# Antibody Fv variants against a glutaredoxin family protein

The target is a glutaredoxin family protein: MKERMETTKVPGENKKHRVLMYAISTCPWCKKAKKFLIDNNIEYEYIDIDLCDEEDQQKIRKDILMRGRQLIYPMIIIDEKIYSNPHEDELMAALES

The starting antibody Fv, numbered sequentially along each chain, is: VH: QVQLVQSGAEVKKPGASVKVSCKASGYTFTDYIMHWVRQAPGQGLEWIGYIIPVIGETYYNQKFKNRVTMTRDTSTSTAYMELSRLRSEDTAVYYCARGDFDIDDLSLSFDIWGQGTTLTVSS VL: DIQMTQSPSSLSASVGDRVTITCKASQSSKSIFDDGLNWYQQKPGKAPKLLIYADSTLQSGVPSRFSGSGSGTDFTLTISPVQAEDFATYYCQQYDDRVYTFGAGTKLELK

Computed backbone of the complex, before any changes:
């Protein structure tokens, strides 16, 4: 069971799935992913890793690596499945299922 | 005044390595992605990869991923690109370029470029 | 990977002419991270300079004689009227799947 950290919660009407994003606050792709989720009314939460202290950054890196993934941002986790460069149709299929 | 100033010209032999520096000034270095692009003599532009300075993460063009390393020093606002196992076809001008993000258009572009660093690889 | 086909490879024009340069992508990006198409100008011995981003948005300080148009896979840079200082090589650029790809370039030569 992964350790939960404080997240920023973003409201949305679609609450079908638990959506978590590991992001970097200055990363354009992270900003685009956040806007995509908001525009599609998805409830989600995120952590801006660059705004965390070093200990929390290491916990997040460890979580990503223990999942067998590269450190590529944004990382979108829907329930237990990871998306790091999703096509729009792939992401919406996961969010609507 | 926003600018990127690169290190000087390099002459290397095949099999050597080169490390090019790119010092940023006039803006917050860690707020923008830094890209590296090269241009062989008489040829077009070729993207090498990027570094995200705030966290140090990189992504490389597949062509270079086994020979390129990008780093940065946030205390000096300087990005670095190292290319190893040099070949004659690595002879080129190497540019750093700042990635700018336009929030209204949700788009990225390379809005500020360094002056270029000429690398000559010859036996 | 998207391939960018830029045409023509070179052209000659007189001051006052209307010039059109095209850039064609092998496919449209469906990634939520698509950045649109950018255009750059490069004069001999100089670094490239951003002209247009997001398909058609002029960069600050770029004259209105430059315009970009297109969408999907077909994009056009138009220069009208051509001025003497527009002698340069022009590159399109697109992002797909974390890879940035430049067109091969179009050299504009003034008569």
């Amino acid at each position: 069971m992964k350790e939960r950290m404080e997240t920023t919660k973003v409201p949305g009407e679609n609450k079908k799935h638990r959506v978590l994003m590991y992001a970097i606050s200055t990363c354009p792709w992270c900003k685009k992913a956040k806007k995509f989720l908001i525009d599609n009314n998805i409830e989600y939460e995120y952590i801006d890793i660059d705004l965390c202290d070093e200990e929390d950054q290491q916990k997040i890196r460890k979580d990503i690596l223990m999942r067998g993934r590269q450190l590529i941002y944004p990382m979108i986790i829907i329930d237990e499945k990871i998306y790091s460069n999703p096509h729009e149709d792939e992401l919406m299929a996961a969010l609507e299922s | 005044q926003v600018q990127l100033v690169q290190s000087g010209a390099e002459v290397k032999k095949p099999g050597a390595s080169v490390k090019v520096s790119c010092k940023a000034s006039g803006y917050t270095f860690t707020d923008y992605i830094m890209h590296w692009v090269r241009q062989a003599p008489g040829q077009g532009l070729e993207w090498i990869g990027y570094i995200i300075p705030v966290i140090g993460e990189t992504y490389y063009n597949q062509k270079f991923k086994n020979r390129v390393t990008m780093t940065r020093d946030t205390s000096t606002s300087t990005a670095y690109m190292e290319l190893s196992r040099l070949r004659s076809e690595d002879t080129a001008v190497y540019y750093c370029a700042r990635g700018d993000f336009d929030i209204d258009d949700l788009s990225l572009s390379f809005d500020i470029w360094g002056q270029g660093t000429t690398l000559t690889v010859s036996s | 990977d998207i391939q960018m086909t830029q045409s023509p490879s070179s052209l000659s024009a007189s001051v006052g002419d209307r010039v059109t340069i095209t850039c064609k992508a092998s496919q449209s990006s469906k990634s939520i991270f698509d950045d649109g198409l950018n255009w750059y100008q490069q004069k001999p011995g100089k670094a490239p300079k951003l002209l247009i981003y997001a398909d058609s948005t002029l960069q600050s300080g770029v004259p209105s004689r430059f315009s970009g148009s297109g969408s999907g896979t077909d994009f056009t840079l138009t220069i009208s009227p051509v001025q003497a200082e527009d002698f340069a090589t022009y590159y399109c650029q697109q992002y797909d799947d974390r890879v940035y790809t430049f067109g091969a370039g179009t050299k504009l030569e003034l008569k």

All structures and binding effects here are computed, and however plausible, none has been measured.

## Trial 1: light-chain Lys30Ser

Light-chain Lys30, in CDR-L1, rests against target His87 and shares a backbone hydrogen bond with target Glu88. With serine there, the Fv comes out far behind the start in the prediction. The model cannot place the variant reliably, so the cause is uncertain, though the longer side chain may help steady the loop in this setting. The start remains the working design.

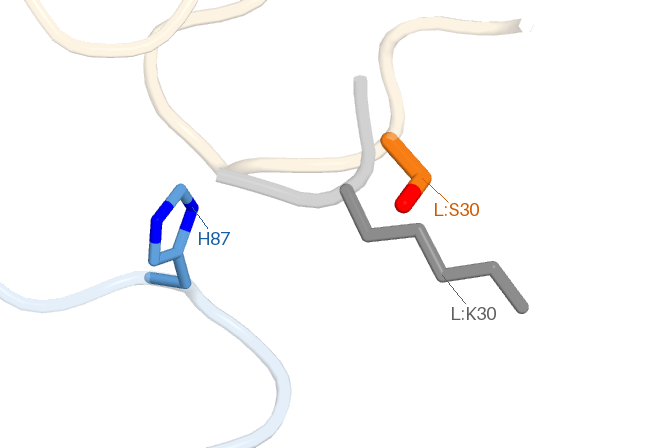
Light-chain Lys30Ser beside target His87, with the old side chain in gray, the new one in orange and the target in blue. Each close-up shows one of several predicted models, with close polar atoms joined by dashes; some don't hold up in repeat predictions, and the text doesn't count them.

## Trial 2: heavy-chain Glu57Asn

Heavy-chain Glu57, in CDR-H2, forms a salt bridge with target Arg61 and touches target Leu71 and Tyr73. By the model, the asparagine variant is far less likely to bind than the working design. No dependable structure emerges, but asparagine is shorter and neutral, and this version of the interface may rely on the charge pair. Glu57 stays.

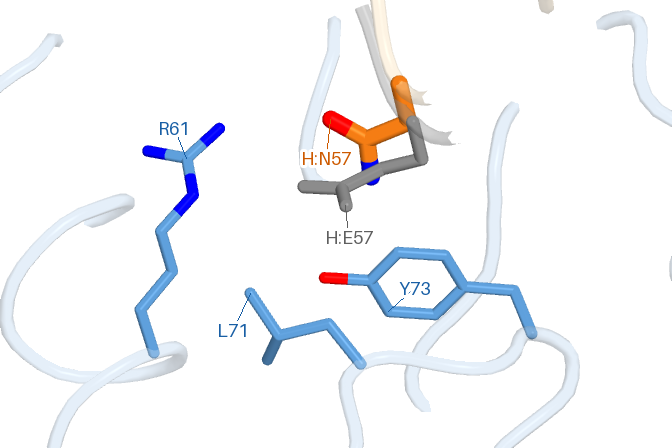
Heavy-chain Glu57Asn with target Arg61, Leu71 and Tyr73.

## Trial 3: heavy-chain Phe101Tyr

Heavy-chain Phe101, in CDR-H3, lies against target Pro28, Lys31 and Lys32. Tyrosine keeps the ring and adds a hydroxyl. The variant falls far behind in the prediction and is set aside. Its binding geometry is unresolved; possibly the hydroxyl is awkward to accommodate on a surface of proline and lysine carbons.

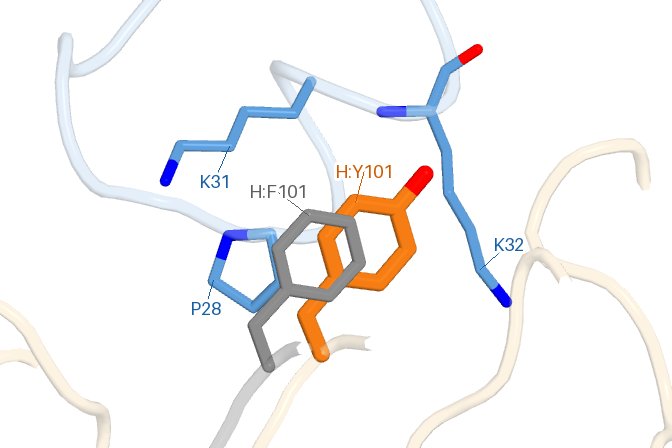
Heavy-chain Phe101Tyr with target Pro28, Lys31 and Lys32.

## Trial 4: heavy-chain Ile55Ala

Heavy-chain Ile55, in CDR-H2, contacts target Ile24 and Arg61. Trimming it to alanine makes binding much less likely by the model, so isoleucine is kept. There are no trustworthy new contacts to inspect, but a lone methyl group probably cannot cover target Ile24 as the larger hydrocarbon does.

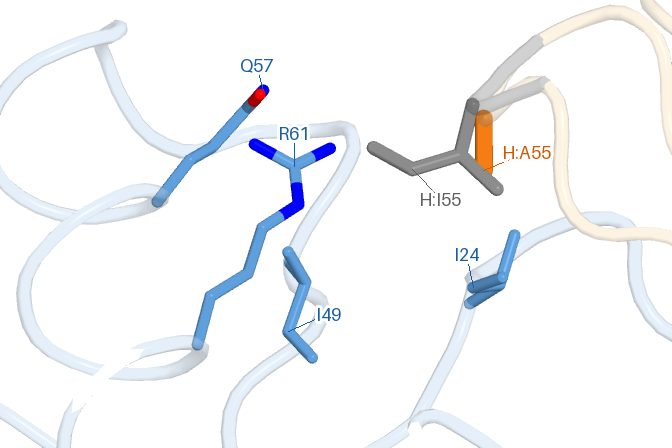
Heavy-chain Ile55Ala, laid onto the working design's pose, with target Ile24, Ile49, Gln57 and Arg61.

## Trial 5: heavy-chain Glu57Leu

This mutation puts a hydrophobic side chain in place of heavy-chain Glu57, the partner of target Arg61 and neighbor of target Leu71 and Tyr73. It comes out behind the working design in the prediction, though by less than asparagine does, and is dropped. The model settles on no clear arrangement. Leucine may suit the nonpolar neighbors while offering no polar interaction to replace the salt bridge.

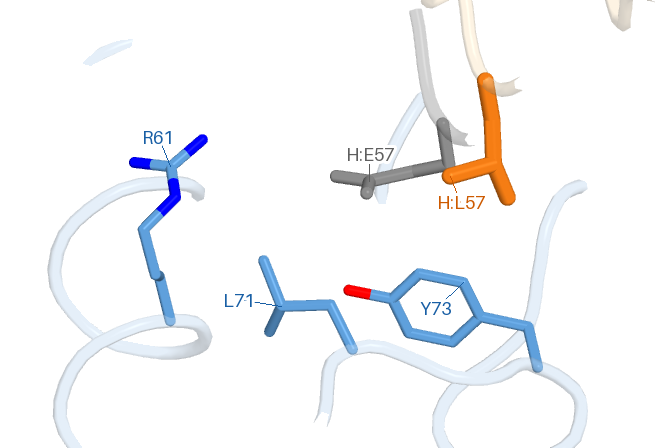
Heavy-chain Glu57Leu with target Arg61, Leu71 and Tyr73.

## Trial 6: light-chain Arg98Tyr

Light-chain Arg98, in CDR-L3, touches target Ile72 and Asn85 and hydrogen-bonds to the backbone of target Ser84. The model rates the tyrosine variant far less likely to bind, and arginine stays. The variant's placement is uncertain, but a rigid ring would plausibly struggle to reach the backbone as the flexible arginine does.

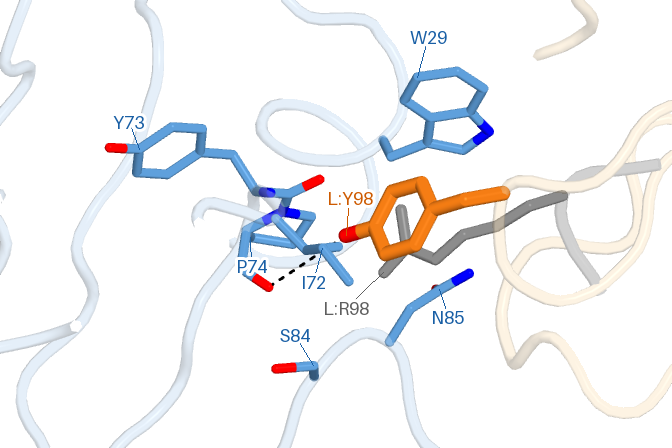
Light-chain Arg98Tyr among target Trp29, Ile72, Ser84 and Asn85.

## Trial 7: heavy-chain Leu108Thr

Heavy-chain Leu108, in CDR-H3, sits against target Pro28 and Trp29. Threonine is smaller and partly polar. This variant comes out far ahead in the prediction and becomes the working design.

Thr108 keeps the contact with target Pro28 and gives up the one with Trp29, so its contacts alone do not explain the gain. Several residues from both antibody chains already surround that tryptophan, and removing bulk may let them settle around it more comfortably.

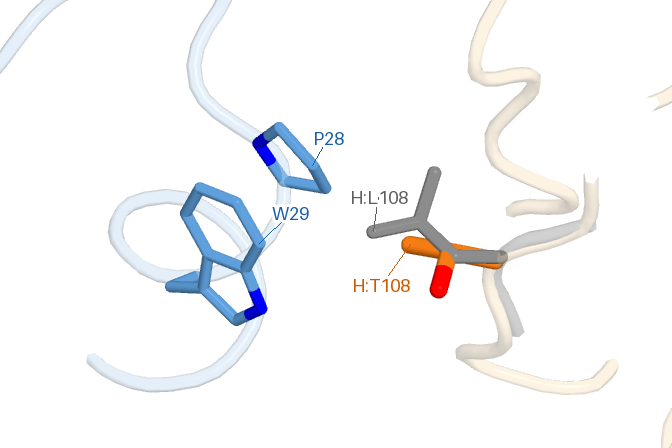
Heavy-chain Leu108Thr with target Pro28 and Trp29.

## Trial 8: light-chain Phe33Trp

In the working design, light-chain Phe33 of CDR-L1 nestles among target Trp29, Pro74, Asn85 and Pro86, while its backbone hydrogen-bonds to target Lys32. Enlarging it to tryptophan leaves the Fv far less likely to bind, by the model.

Trp33 keeps the backbone bond, but its ring lies against a different patch, target Ala33, Phe36, Glu88 and Leu91, and it hydrogen-bonds to the backbone of target Pro86. Neighboring light-chain Ile32 loses its contacts with target Ala33 and Pro86, including a backbone hydrogen bond. The larger ring seems not to fit the original pocket and to displace its neighbor instead. Phenylalanine is retained.

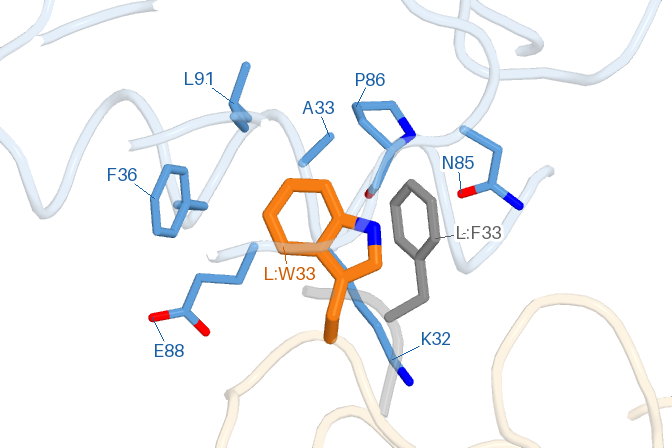
Light-chain Phe33Trp with target Lys32, Ala33, Phe36, Asn85, Pro86, Glu88 and Leu91.

## Trial 9: heavy-chain Phe101Val

Valine replaces the ring of heavy-chain Phe101, which spans target Pro28, Lys31 and Lys32. The prediction puts this variant far behind, and the working design is unchanged. No reliable complex is available, but a short branched side chain probably cannot cover all three residues, which suggests that hydrophobicity alone is not enough here.

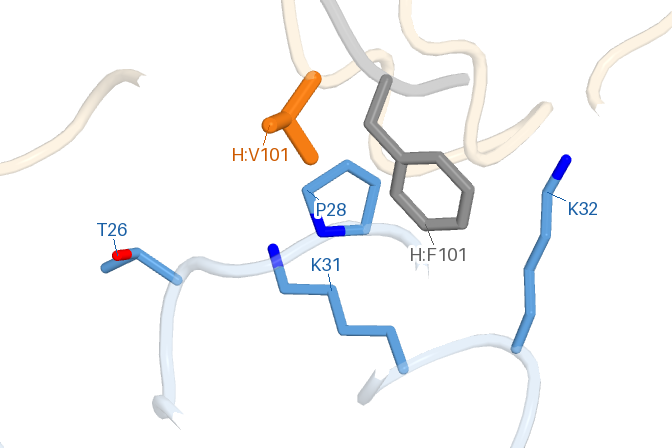
Heavy-chain Phe101Val with target Thr26, Pro28, Lys31 and Lys32.

## Trial 10: heavy-chain Leu106Val

Heavy-chain Leu106, in CDR-H3, leans on target Lys35, and its backbone hydrogen-bonds to target Lys32. With valine, binding is much less likely according to the model, so leucine stays. The variant cannot be positioned with confidence. Valine has less reach and branches next to the backbone, so it may both miss Lys35 and disturb the loop shape that supports the hydrogen bond.

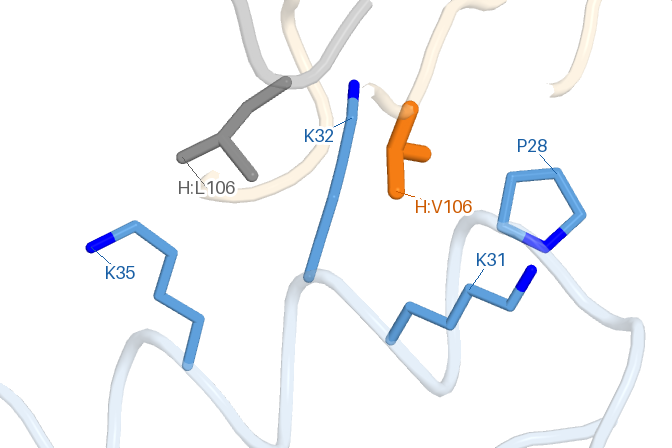
Heavy-chain Leu106Val, laid onto the working design's pose, with target Pro28, Lys31, Lys32 and Lys35.

## Trial 11: heavy-chain Phe101Glu + light-chain Asp97Tyr

Heavy-chain Phe101, on target Pro28, Lys31 and Lys32, becomes glutamate, while light-chain Asp97 of CDR-L3, which hydrogen-bonds to target Asn85, becomes tyrosine. The pair lands far behind in the prediction and is not carried forward. It yields no dependable structure. Losing the ring may cost more than any attraction to the lysines repays, or tyrosine may break the bond to Asn85; the trial cannot separate the two.

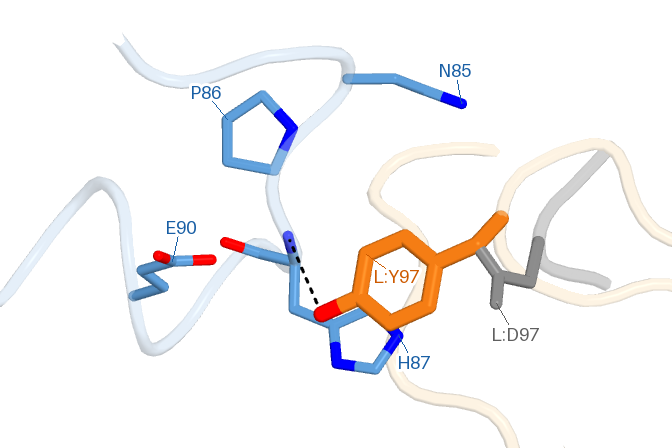
Light-chain Asp97Tyr with target Asn85, Pro86, His87 and Glu90.

## Trial 12: heavy-chain Ile103Glu

Heavy-chain Ile103, in CDR-H3, makes no consistent contact with the target. Changing it to glutamate makes the Fv more likely to bind, by the model, and the mutation joins heavy-chain Leu108Thr in the working design.

Glu103 forms a salt bridge with target Lys31, and light-chain Ile32 picks up a contact with target Leu91. The likely benefit is that an unused position now complements a positive charge on the target, with no existing side-chain contact sacrificed at that position.

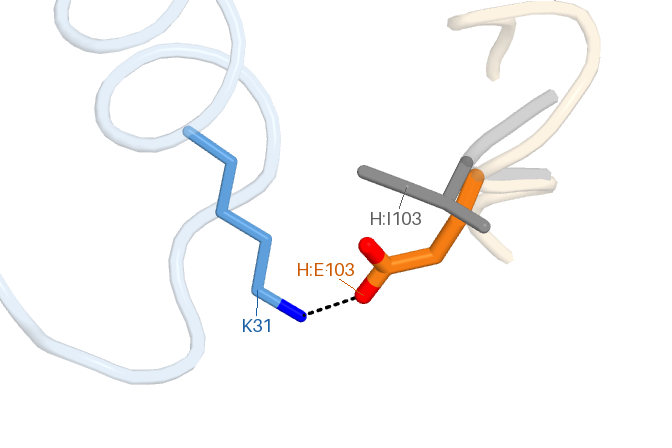
Heavy-chain Ile103Glu with target Lys31.

## Trial 13: heavy-chain Ile55Trp + heavy-chain Tyr59Trp

Two CDR-H2 residues become tryptophan. In the working design, heavy-chain Ile55 touches target Ile24, Ile49 and Asp50, and heavy-chain Tyr59 touches target Ile72. The double mutant comes out far behind in the prediction and is discarded. Its placement is unclear. Crowding by one or both large rings is a reasonable guess, but neither mutation can be singled out.

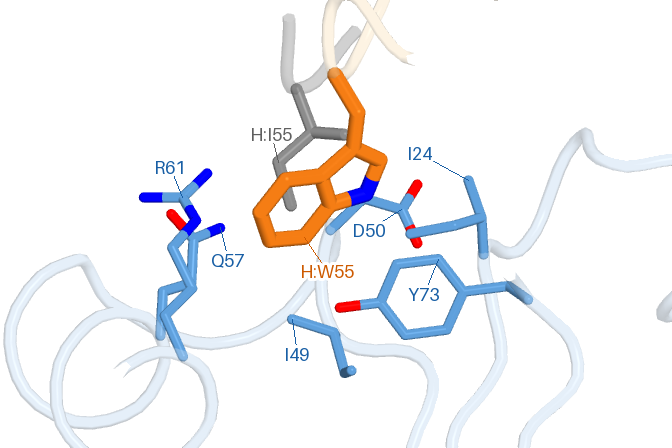
Heavy-chain Ile55Trp with target Ile24, Ile49, Asp50, Gln57, Arg61 and Tyr73.

## Trial 14: heavy-chain Glu57Asn + light-chain Lys30Ser

The mutations of the first two trials are applied together to the working design. Here heavy-chain Glu57 pairs with target Arg61 and touches target Tyr73, while light-chain Lys30 contacts target His87 and the backbone of target Glu88. The combination comes out ahead in the prediction, and both mutations are kept.

Heavy-chain Asn57 gives up the salt bridge, hydrogen-bonds to the backbone of target Leu71, and sits against target Ile24 and Tyr73. Light-chain Ser30 loses the backbone bond to target Glu88 but both touches and hydrogen-bonds to target His87. Heavy-chain Leu106 also gains a packing contact with target Lys32.

The new hydrogen bonds plausibly make up for the lost interactions. Yet each mutation alone falls far behind on the starting design. The reversal could come from pairing them, from the CDR-H3 mutations now present, or from both.

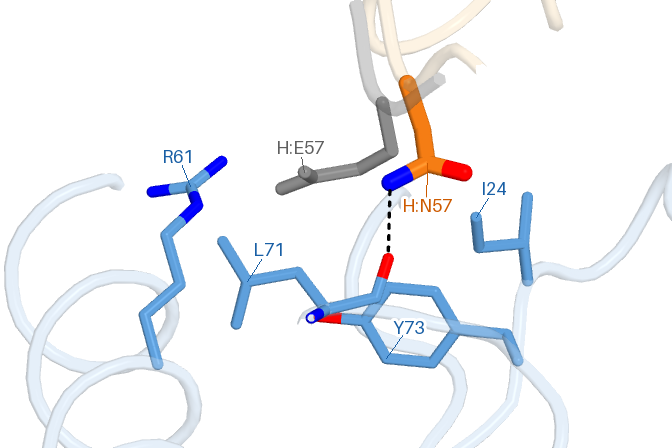
Heavy-chain Glu57Asn with target Ile24, Arg61, Leu71 and Tyr73.

## Trial 15: heavy-chain Phe101Tyr + light-chain Arg98Asn

Heavy-chain Phe101, still on target Pro28, Lys31 and Lys32, becomes tyrosine. Light-chain Arg98, which touches target Ile72 and Ser84 and bonds to the latter's backbone, becomes asparagine. By the model, this variant is far less likely to bind, and the working design stands.

Heavy-chain Tyr101 keeps all three contacts, whereas light-chain Asn98 only grazes target Trp29, Ile72 and Asn85. Heavy-chain Asn57 also loses target Ile24, and light-chain Ile32 no longer rests on target Pro86. Asparagine looks too short to replace arginine, but tyrosine may share the blame, since it fares badly alone in trial 3.

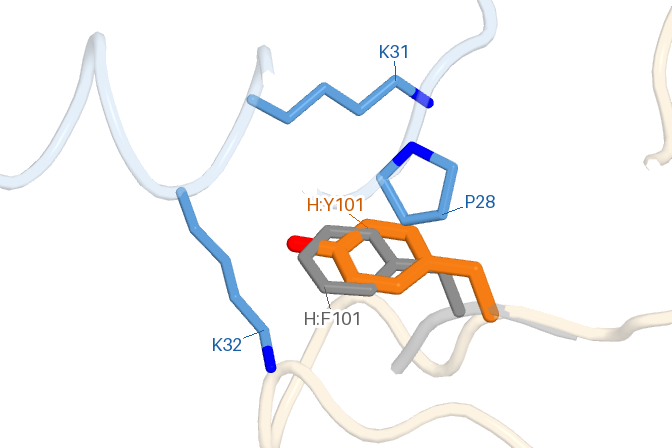
Heavy-chain Phe101Tyr with target Pro28, Lys31 and Lys32.

## Heavy-chain Glu57Asn + Ile103Glu + Leu108Thr + light-chain Lys30Ser

The best design overall is that of trial 14, which carries these four mutations. It comes out far ahead of the start in the prediction, and its interface is modelled with confidence.

Its sequence is: VH: QVQLVQSGAEVKKPGASVKVSCKASGYTFTDYIMHWVRQAPGQGLEWIGYIIPVIGNTYYNQKFKNRVTMTRDTSTSTAYMELSRLRSEDTAVYYCARGDFDEDDLSTSFDIWGQGTTLTVSS VL: DIQMTQSPSSLSASVGDRVTITCKASQSSSSIFDDGLNWYQQKPGKAPKLLIYADSTLQSGVPSRFSGSGSGTDFTLTISPVQAEDFATYYCQQYDDRVYTFGAGTKLELK

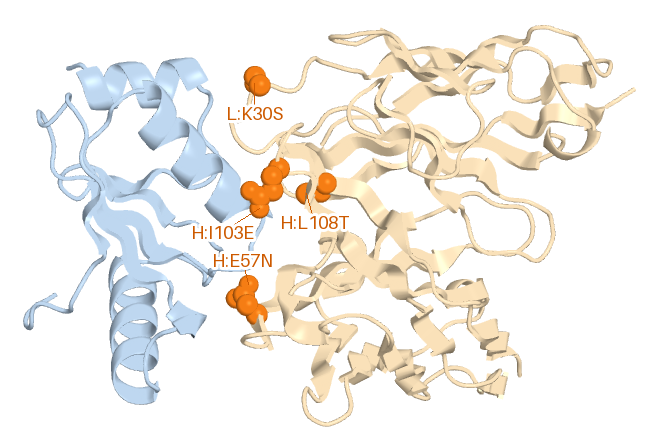
The whole final complex, with the target in pale blue, the binder in pale orange and the side chains that differ from the start as orange spheres.

## What this target wants from a binder

Around target Pro28 and Trp29, the predictions favor close packing without excess bulk. Heavy-chain Ile33 and Tyr50 and light-chain Phe33, Tyr95 and Tyr100 enclose the tryptophan, although only Phe33 among them is tested. Threonine is much preferred to leucine at heavy-chain 108, and phenylalanine to tryptophan at light-chain 33.

Along target Lys31, Lys32 and Lys35, they favor nonpolar cover from heavy-chain Phe101 and Leu106, flanked by acidic partners at heavy-chain 103 and light-chain 35. Charge appears best added at an idle position. Valine at heavy-chain 101 or 106 is disfavored, as is every tested variant lacking Phe101.

Near target Ile24 and Leu71, the preferred heavy-chain residues are a medium-sized hydrophobic isoleucine at 55 and a polar side chain at 57. Along target Ser84 to Glu88, the modelled interface uses the reach of light-chain Arg98, packing from light-chain Ile32, and hydrogen bonds from light-chain 30, 31 and 97. Variants that replace heavy-chain Ile55 or light-chain Arg98 all fall far behind. The predictions support heavy-chain Asn57 and light-chain Ser30 only together, and only alongside heavy-chain Glu103 and Thr108.